Study Questions on a Minibinder for a Chlamydial Polyketide Cyclase-Like Protein

The target is a protein from Chlamydiota in the polyketide cyclase / dehydrase and lipid transport family, and the binder is a minibinder of 69 residues. Structures and outcomes alike come from computation, as estimates based on predicted interfaces; nothing here has been measured in a laboratory.

Target sequence: MRIIKHTVETKATPMQIWKLWEDVENWKKWDLEIELSQIDGPFQTGTTGCTKFVGTSLFKTLLTQVEPLKLVVQEAYLSFAKVISYQSMSQVAGKTQVTFQVEICGPLSFFFACMIGRFIRKKIPIEMEEMLKKVEALE
Starting binder sequence: QKESIEFYDDGSPEAEAAADLFESLMNSEDPEIGSFFRDLHQNVVLPIYRQALRRRRQARLILELGRSN

Here is the predicted structure of the unmutated complex.
């Protein structure tokens, strides 16, 4: 079941974006919840790896599909859940369209999704309020 | 630039009841049941949520790269 789909349009080039995606060990530089992220070989289909978020257990990953400058699919293996992450890009009217999608598979996926949906509902209104306060302070 | 975000947001009574049940099990008087569901929350629910936040942070970084082009 799909948890998130996030699409952006950017003037960033496919190569600029690809360099971010393939530099797995440096993801922690822009995502401070990552304690460790690594792969056990080249950035290609079939390469295993692992990720650890701060305060949680390490989990194993697999790059199931790597199409340079186009698509990365990664699976993460958690207790009673497989998480599938899709990252794709295409050219639209001289700009790059980038799409992220995250899916959960497994016997408890509905319960996990409901808990995640509750977090998102509580967190998004707070973030919107904080952004609006910053805008009002500038006026 | 254009941006769209679609989250799983099933605000149905069934989804809220499922989330309430999960939280109730985390707080079970049975220490084995409570421990099992707190572990699932910490080591499954939170990592999935954080993977979704990573995508949001990456999207922001990509938009910033585009502004310097």
């Amino acid at each position: 079941m799909r948890i998130i789909k996030h699409t952006v349009e950017t003037k960033a080039t496919p190569m600029q974006i690809w360099k971010l995606w393939e530099d797995v060990e440096n993801w922690k530089k822009w995502d401070l919840e990552i304690e460790l992220s690594q792969i056990d070989g080249p950035f290609q289909t079939g390469t295993t790896g692992c990720t650890k978020f701060v305060g949680t257990s390490l989990f194993k990953t697999l790059l199931t599909q790597v199409e340079p400058l186009k698509l990365v699919v990664q699976e993460a293996y958690l207790s009673f859940a497989k998480v599938i992450s899709y990252q794709s890009m295409s050219q639209v009217a001289g700009k790059t369209q980038v799409t992220f999608q995250v899916e959960i598979c497994g016997p408890l996926s509905f319960f996990f999704a409901c808990m995640i949906g509750r977090f998102i509902r509580k967190k998004i209104p707070i973030e919107m309020e904080e952004m609006l306060k910053k805008v009002e302070a500038l006026e | 630039q254009k941006e769209s975000i679609e989250f799983y947001d099933d605000g149905s009574p069934e989804a809220e009841a499922a989330a309430d049940l999960f939280e109730s099990l985390m707080n079970s008087e049975d220490p084995e049941i409570g421990s099992f569901f707190r572990d699932l929350h910490q080591n499954v629910v939170l990592p999935i949520y954080r993977q979704a936040l990573r995508r949001r942070r990456q999207a922001r970084l990509i938009l910033e790269l585009g502004r310097s082009n």

The starting binder meets the target with three elements. Its first strand, around K2 to Y8, pairs through backbone hydrogen bonds with the target strand running from M1 to T10. Its first helix lies near the target's F110, F111, C114, M115 and R118, where A18, L21 and F22 give hydrophobic contact and E16, D20 and E23 give negative charge to R118. Its long second helix covers the most ground. L40, V44, V45 and I48 meet hydrophobic residues such as F80, F112, F119 and L78. Further along, R50 and R57 pair with the acidic D31 and E33, R55 hydrogen-bonds to S85 and Q87, and I62 packs on T10, I17, V98 and F100.

Each mutant below is compared with the current lead, which at first is this starting design.

Rate the mutant F7S, N43H, R50F: helps, hurts, or neutral? Predicted neutral, so the current lead stays. In the binder's strand, F7 packs on the target's I4, I120 and I124, and S7 loses nearly all of that. H43 keeps the hydrogen bonds of N43 to S57 and adds packing on T56. F50 still packs on E33 and F53, but the salt bridge of R50 with E33 is gone. The contacts don't show why these losses cost so little.

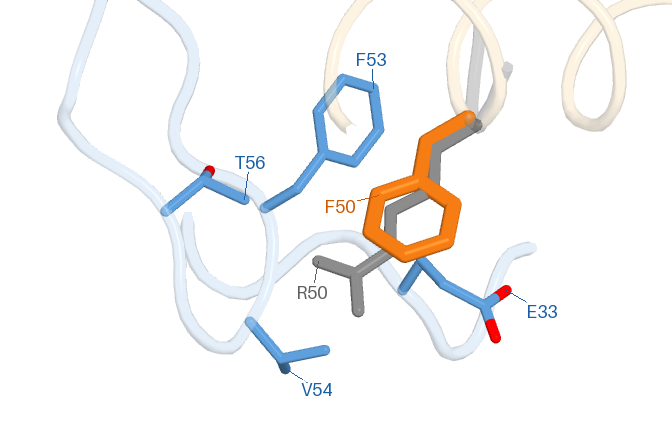
Close-up of R50F, with the old side chain in gray, the new one in orange, and the target's E33, F53, V54 and T56 in blue. Here and below, any dashes link polar atoms that lie close in one sampled model; the text counts only contacts that most of the models share.

For a report, what is the expected effect of D9L with F22M on binding? No effect is expected, and the current lead is unchanged. D9 sits in the loop after the strand and has no steady contact, while L9 packs on the target's I3, A113, I116 and G117. M22, in the first helix, keeps F22's packing on F112 and M115. Elsewhere, E6 loses its salt bridge with R2, which may offset some of what L9 gains.

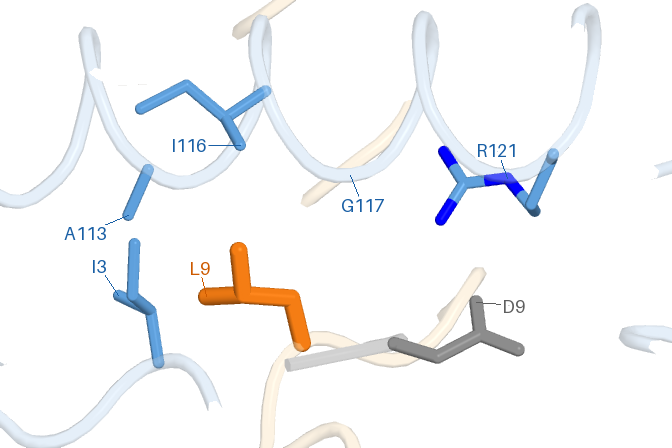
Close-up of D9L, with the target's I3, A113, I116, G117 and R121.

Is the mutant E23D, A52F, L61N worth synthesizing if the goal is a stronger predicted interaction? Probably not; predicted binding looks unchanged, and the current lead stays. D23 keeps the salt bridge with the target's R118 but loses packing on M115. In the second helix, A52 hardly touches the target, whereas F52 packs on I4, I120 and I124. N61 keeps W30 but gives up L20. A plausible reading is that the hydrophobic contact gained at 52 balances what is lost at the other positions.

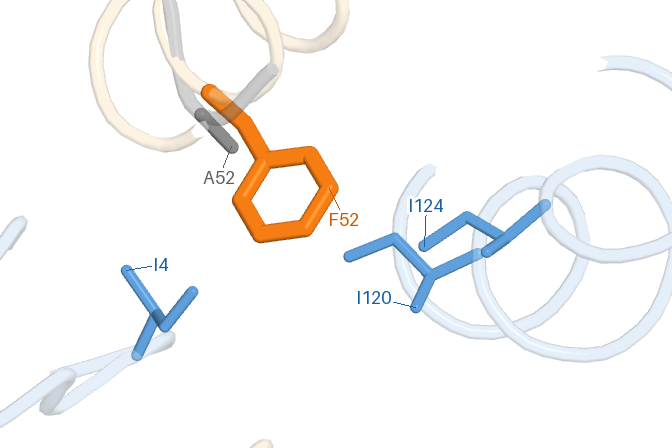
Close-up of A52F, with the target's I4, I120 and I124.

Rate the mutant F36I, Q58R, I62V: helps, hurts, or neutral? Predicted to hurt, so it is not carried forward. All three changes are in the second helix. F36 packs on the target's F80, and I36 finds no steady contact. R58 gives up a hydrogen bond to W21 but gains one to Q87, along with packing on W27 and Q87. V62 keeps its backbone hydrogen bond to T10 but loses F100. Perhaps the smaller hydrophobic side chains at 36 and 62 cover the target less well, though the three changes can't be separated.

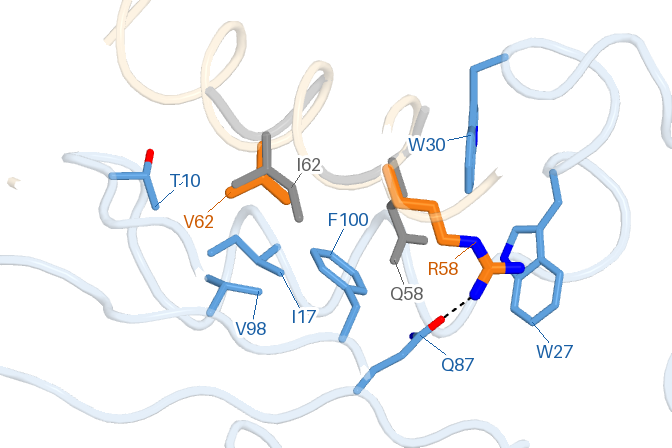
Close-up of I62V and Q58R, with the target's T10, I17, W27, W30, Q87, V98 and F100.

What is the expected effect of Q1F with R50V? It is expected to diminish binding, and the current lead stays. Q1, at the start of the chain, only grazes the target's E9, and F1 makes no steady contact. V50 still packs on E33 and F53, but it loses R50's salt bridge with E33 and its hydrogen bond to the backbone of V54. R54 also leaves W27 and W30 for D31 and F53. Losing the charge at 50 may matter, but R50F lost the same bonds at no predicted cost, so that can't be the whole explanation.

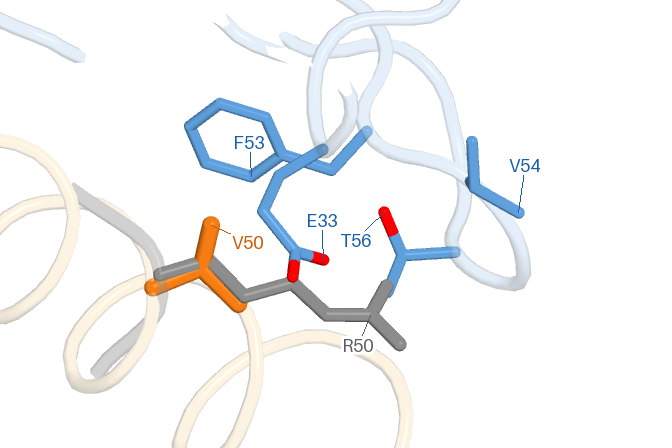
Close-up of R50V, with the target's E33, F53, V54 and T56.

Is the mutant Y8L, F22I, R57S worth making to improve predicted binding? No, it is predicted to bind less well, and the current lead is kept. L8 holds the strand's backbone hydrogen bond with the target's I3 but loses packing on A113. I22 trades F112 for F111 and keeps M115. R57, in the second helix, has salt bridges with D31 and E33, and S57 has neither. An uncharged side chain facing two acidic residues is a likely weakness, though the other changes may share the blame.

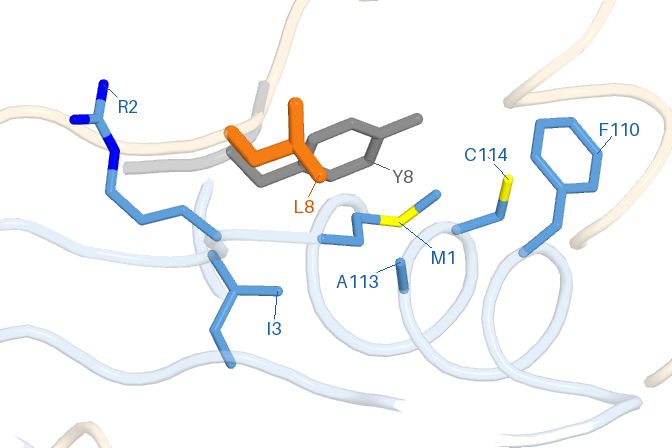
Close-up of Y8L, with the target's M1, R2, I3, F110, A113 and C114.

Rate the mutant R55F, R56Q: helps, hurts, or neutral? Predicted to help, and it becomes the current lead. Both residues are in the second helix. R55 hydrogen-bonds to the target's S85 and Q87 and packs on F100. F55 gives up those bonds but packs on S85, Q87, F100 and V102. Q56 loses R56's salt bridge with E127 and touches its neighbors only lightly. The likely benefit is an aromatic side chain against the hydrophobic F100 and V102, although the pair was not tested separately.

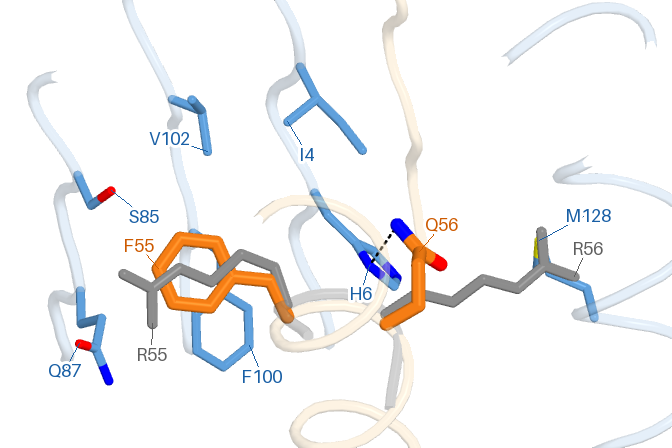
Close-up of R55F and R56Q, with the target's I4, H6, S85, Q87, F100, V102 and M128.

What is the expected effect of V44F, R50K and L65A together? Binding is expected to be far weaker, so the current lead stays. F44 keeps V44's packing on the target's L78, S79 and F112 and adds F80. K50 keeps every contact R50 has, including the salt bridge with E33. A65, near the end of the helix, touches little, as L65 does. The contacts don't account for so large a drop; the extra bulk at 44 is one suspect, but nothing isolates it.

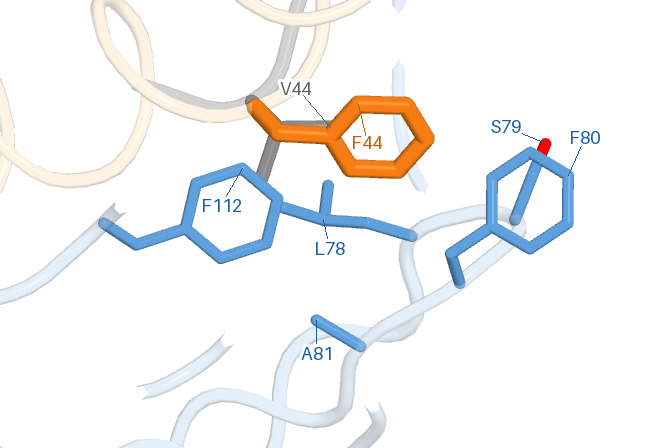
Close-up of V44F, with the target's L78, S79, F80, A81 and F112.

Is the mutant K2R, S4E, L65I worth synthesizing? Probably not; predicted binding looks unchanged, and the current lead remains. R2 matches K2, with a backbone hydrogen bond and packing at the target's E9. E4 keeps S4's backbone hydrogen bond with T7. I65 packs on A12, Q16 and L20, which L65 hardly reaches. At 2 and 4 the bonds run through the backbone, which may be why new side chains there change little.

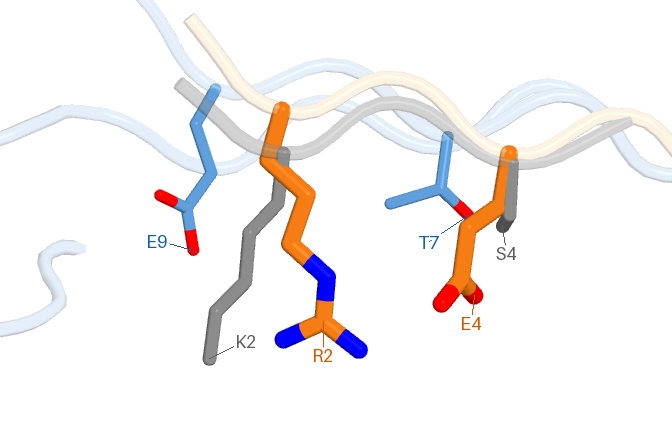
Close-up of K2R and S4E, with the target's T7 and E9.

Rate the mutant D9F, E14R, A52V: helps, hurts, or neutral? Predicted to help, and it becomes the current lead. Before the change, D9 forms a salt bridge with the target's R121. F9 turns instead to M1, I3, F110 and A113. R14, in the first helix, packs on F110, which E14 hardly reaches, and V52 keeps I4 while adding V102. A large hydrophobic side chain at 9 seems to suit this mostly hydrophobic patch, yet L9 made similar contacts earlier without a predicted gain, so the credit stays shared.

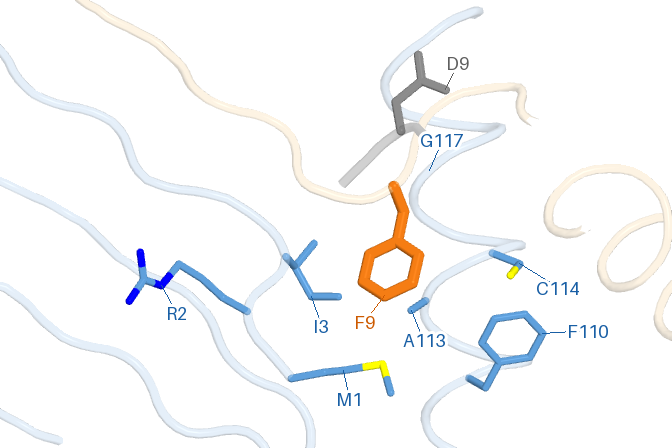
Close-up of D9F, with the target's M1, R2, I3, F110, A113, C114 and G117.

What is the expected effect of Y8D, L53R and L65I? No effect is expected, and the current lead stays. Y8 now hydrogen-bonds to the target's R2 and packs on R2, I3, I4 and K5. D8 keeps only the packing on R2 but adds a salt bridge with it, and the backbone bond with I3 survives. R53, in the second helix, gains a salt bridge with E127. I65 swaps L20 for A12 and Q16. The new charge pairs may make up for the lost packing.

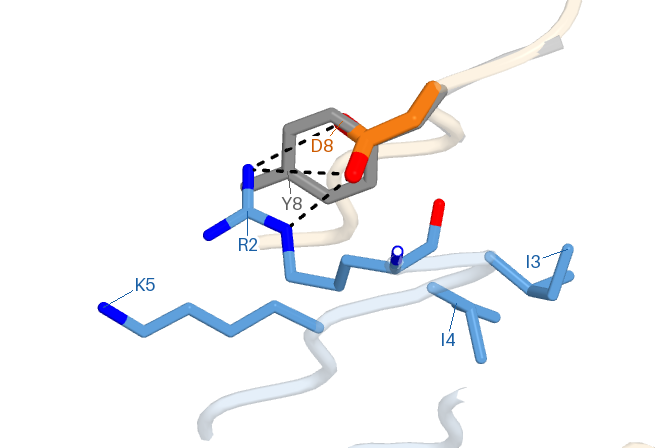
Close-up of Y8D, with the target's R2, I3, I4 and K5.

Is the mutant A18E, Q42T, V45Y a good candidate if higher predicted affinity is the aim? No, the prediction is for weaker binding, and the current lead is kept. E18 still touches the target's F110, F111 and C114, as A18 does. T42 loses Q42's hydrogen bond to the backbone of G55. Y45 keeps the packing on F112, M115 and F119 and adds I116. A charged side chain among the phenylalanines near 18 is a plausible problem, but the three changes came together.

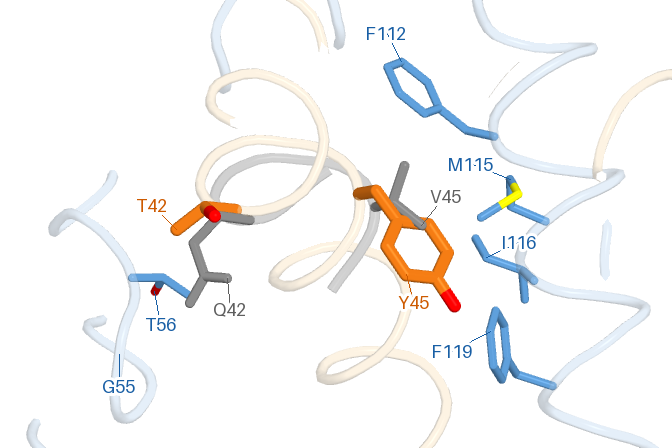
Close-up of V45Y and Q42T, with the target's G55, T56, F112, M115, I116 and F119.

Rate the mutant Y8E, A19Q, F55K: helps, hurts, or neutral? Predicted to hurt, so the current lead stays. E8 forms a salt bridge with the target's R2, much as D8 did. Q19, in the first helix, gains hydrogen bonds to R118 and to the backbone of C114. K55 hydrogen-bonds to Q87 and still packs on F100, but loses S85 and V102. Replacing an aromatic side chain with a charged one at 55 is a reasonable suspect, though not an isolated one.

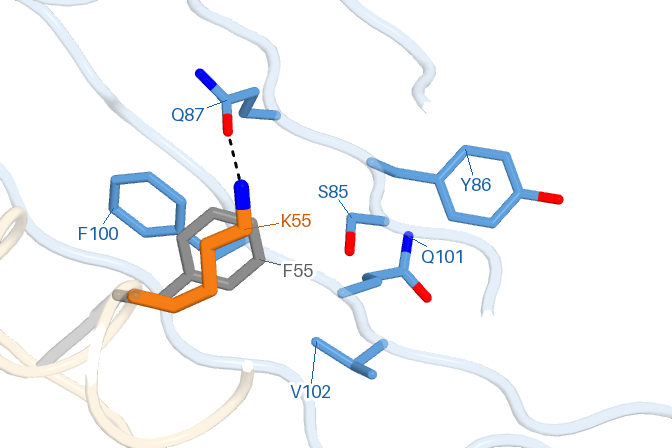
Close-up of F55K, with the target's S85, Y86, Q87, F100, Q101 and V102.

What is the expected effect of R57K with N69S? No effect is expected, and the current lead doesn't change. K57 keeps R57's salt bridge with the target's D31 and packing on W30, but loses the salt bridge with E33 and contact with M131. S69, at the end of the chain, gives up N69's hydrogen bonds to Q16 and the backbone of K11. Keeping a positive charge near D31 may be enough at 57.

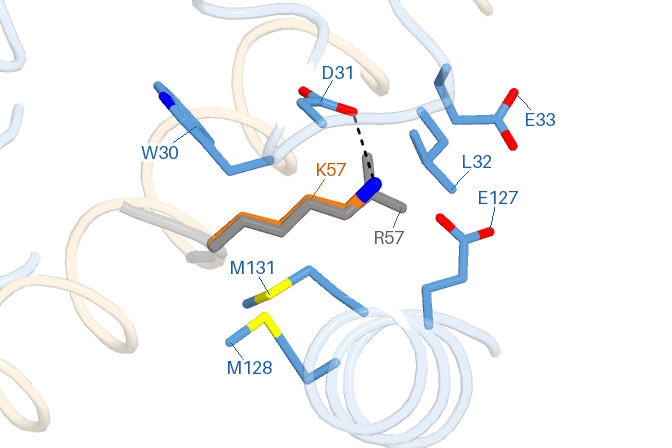
Close-up of R57K, with the target's W30, D31, L32, E33, E127, M128 and M131.

Is the mutant S4E, Y8F, A18G worth synthesizing? Probably not; predicted binding looks unchanged, and the current lead stays. E4 again keeps the backbone bond with the target's T7. F8 loses Y8's hydrogen bond to R2 and its packing on K5, but holds R2, I3, I4 and the backbone bond with I3. G18 makes only faint contact where A18 packs on F110, F111 and C114. F8 keeps an aromatic ring, which may be most of what Y8 offers.

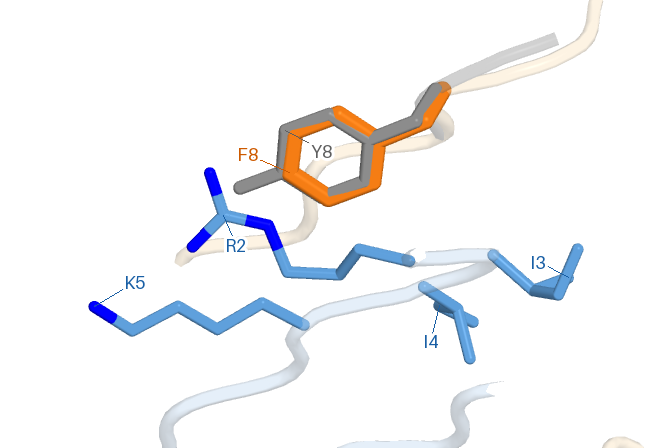
Close-up of Y8F, with the target's R2, I3, I4 and K5.

Rate the mutant S4T, R14A: helps, hurts, or neutral? Predicted neutral, and the current lead stays. T4 keeps the backbone hydrogen bond with the target's T7. A14 hardly touches F110, where R14 packs. That single contact seems to carry little weight, which suggests that R14 was not the main source of the predicted gain when it arrived with F9 and V52.

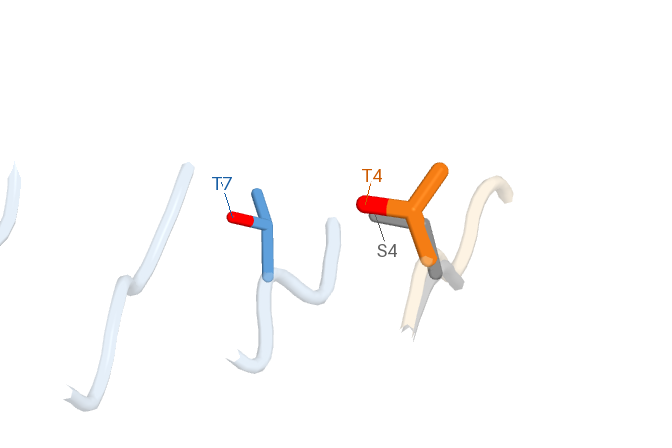
Close-up of S4T, with the target's T7.

What is the expected effect of L40F, R50Y and L53R? They are expected to diminish binding, so the current lead is kept. F40 packs on the target's F80 and F112, just as L40 does. Y50 packs on E33, F53 and T56 but loses R50's salt bridge with E33. R53 forms salt bridges with E33 and E127. Elsewhere, A18, F22 and F36 each lose a contact with a phenylalanine. The contacts don't single out a cause, and R53 was neutral in its earlier company.

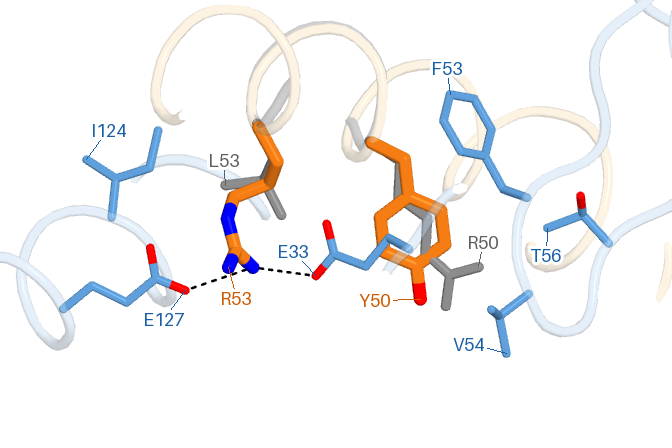
Close-up of R50Y and L53R, with the target's E33, F53, V54, T56, I124 and E127.

Is the mutant E23P, P47A worth making in the hope of a better predicted binder? No, it is expected to bind more weakly, and the current lead stays. E23, in the first helix, has a salt bridge with the target's R118 and packs on M115, and P23 loses both. A47, in the second helix, trades F53 and T56 for L78. Losing the negative charge beside R118 is a likely factor, and D23, which kept that charge, was neutral earlier. P47A may contribute too.

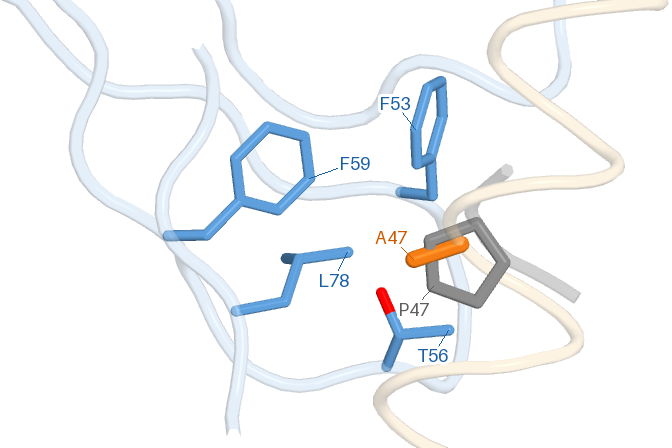
Close-up of P47A, with the target's F53, T56, F59 and L78.

Rate the mutant S4D, D10V, R57K: helps, hurts, or neutral? Predicted to help, and it becomes the current lead. D4 keeps the backbone bond with the target's T7. D10, in the loop, only brushes R121, while V10 packs on G117, I120 and R121. K57 keeps the salt bridge with D31 and packing on W30 and M131, without the salt bridge to E33. V10's new hydrophobic contact is the likeliest source of the gain, since R57K was neutral in its earlier pairing, but D10V was never tried alone.

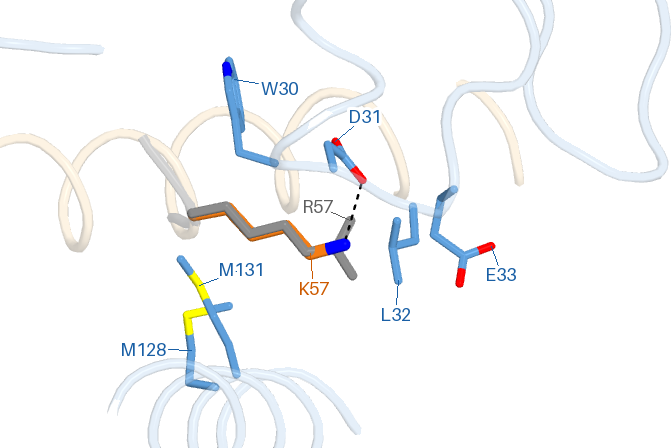
Close-up of R57K, with the target's W30, D31, L32, E33, M128 and M131.

This last mutant is the overall best, and it is predicted to bind far better than the starting design. It carries S4D, D9F, D10V, E14R, A52V, R55F, R56Q and R57K.

Final binder sequence: QKEDIEFYFVGSPRAEAAADLFESLMNSEDPEIGSFFRDLHQNVVLPIYRQVLRFQKQARLILELGRSN

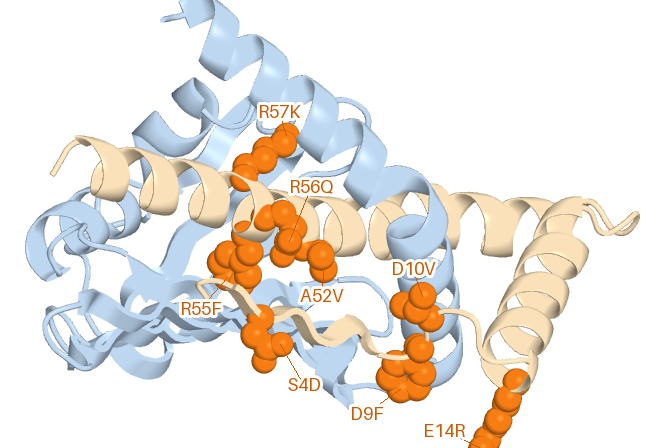
The whole final complex, with the target in pale blue, the binder in pale orange, and the side chains that differ from the start as orange spheres.

What does this target want from a binder? The predictions favor a strand that pairs with the target's M1 to T10 through its backbone. Side chains at 4 are loosely constrained there, and 8 accepts F or D, while the mutants with L or E at 8 were predicted to do worse in mixed company. In the loop, F9 and V10 give hydrophobic cover around I3, F110, A113, G117 and I120, and both came in with mutants that gained in the predictions.

On the first helix, the predictions favor a small side chain at 18, beside F110 and F111, and an acidic one at 23, facing R118. On the second, they favor hydrophobic side chains along 36, 40, 44, 45, 48 and 62, with an aromatic one at 55 against F100 and V102. A positive charge at 57 suits D31, and K serves as well as R. R50 pairs with E33, and no replacement improved on it, though F50 was neutral.

The things to avoid are less certain, because the losing changes always came in groups: charge at 18 or 55, proline at 23, an uncharged side chain at 57, and added bulk at 44. New contacts alone are a weak guide, since several mutants gained them without any predicted benefit.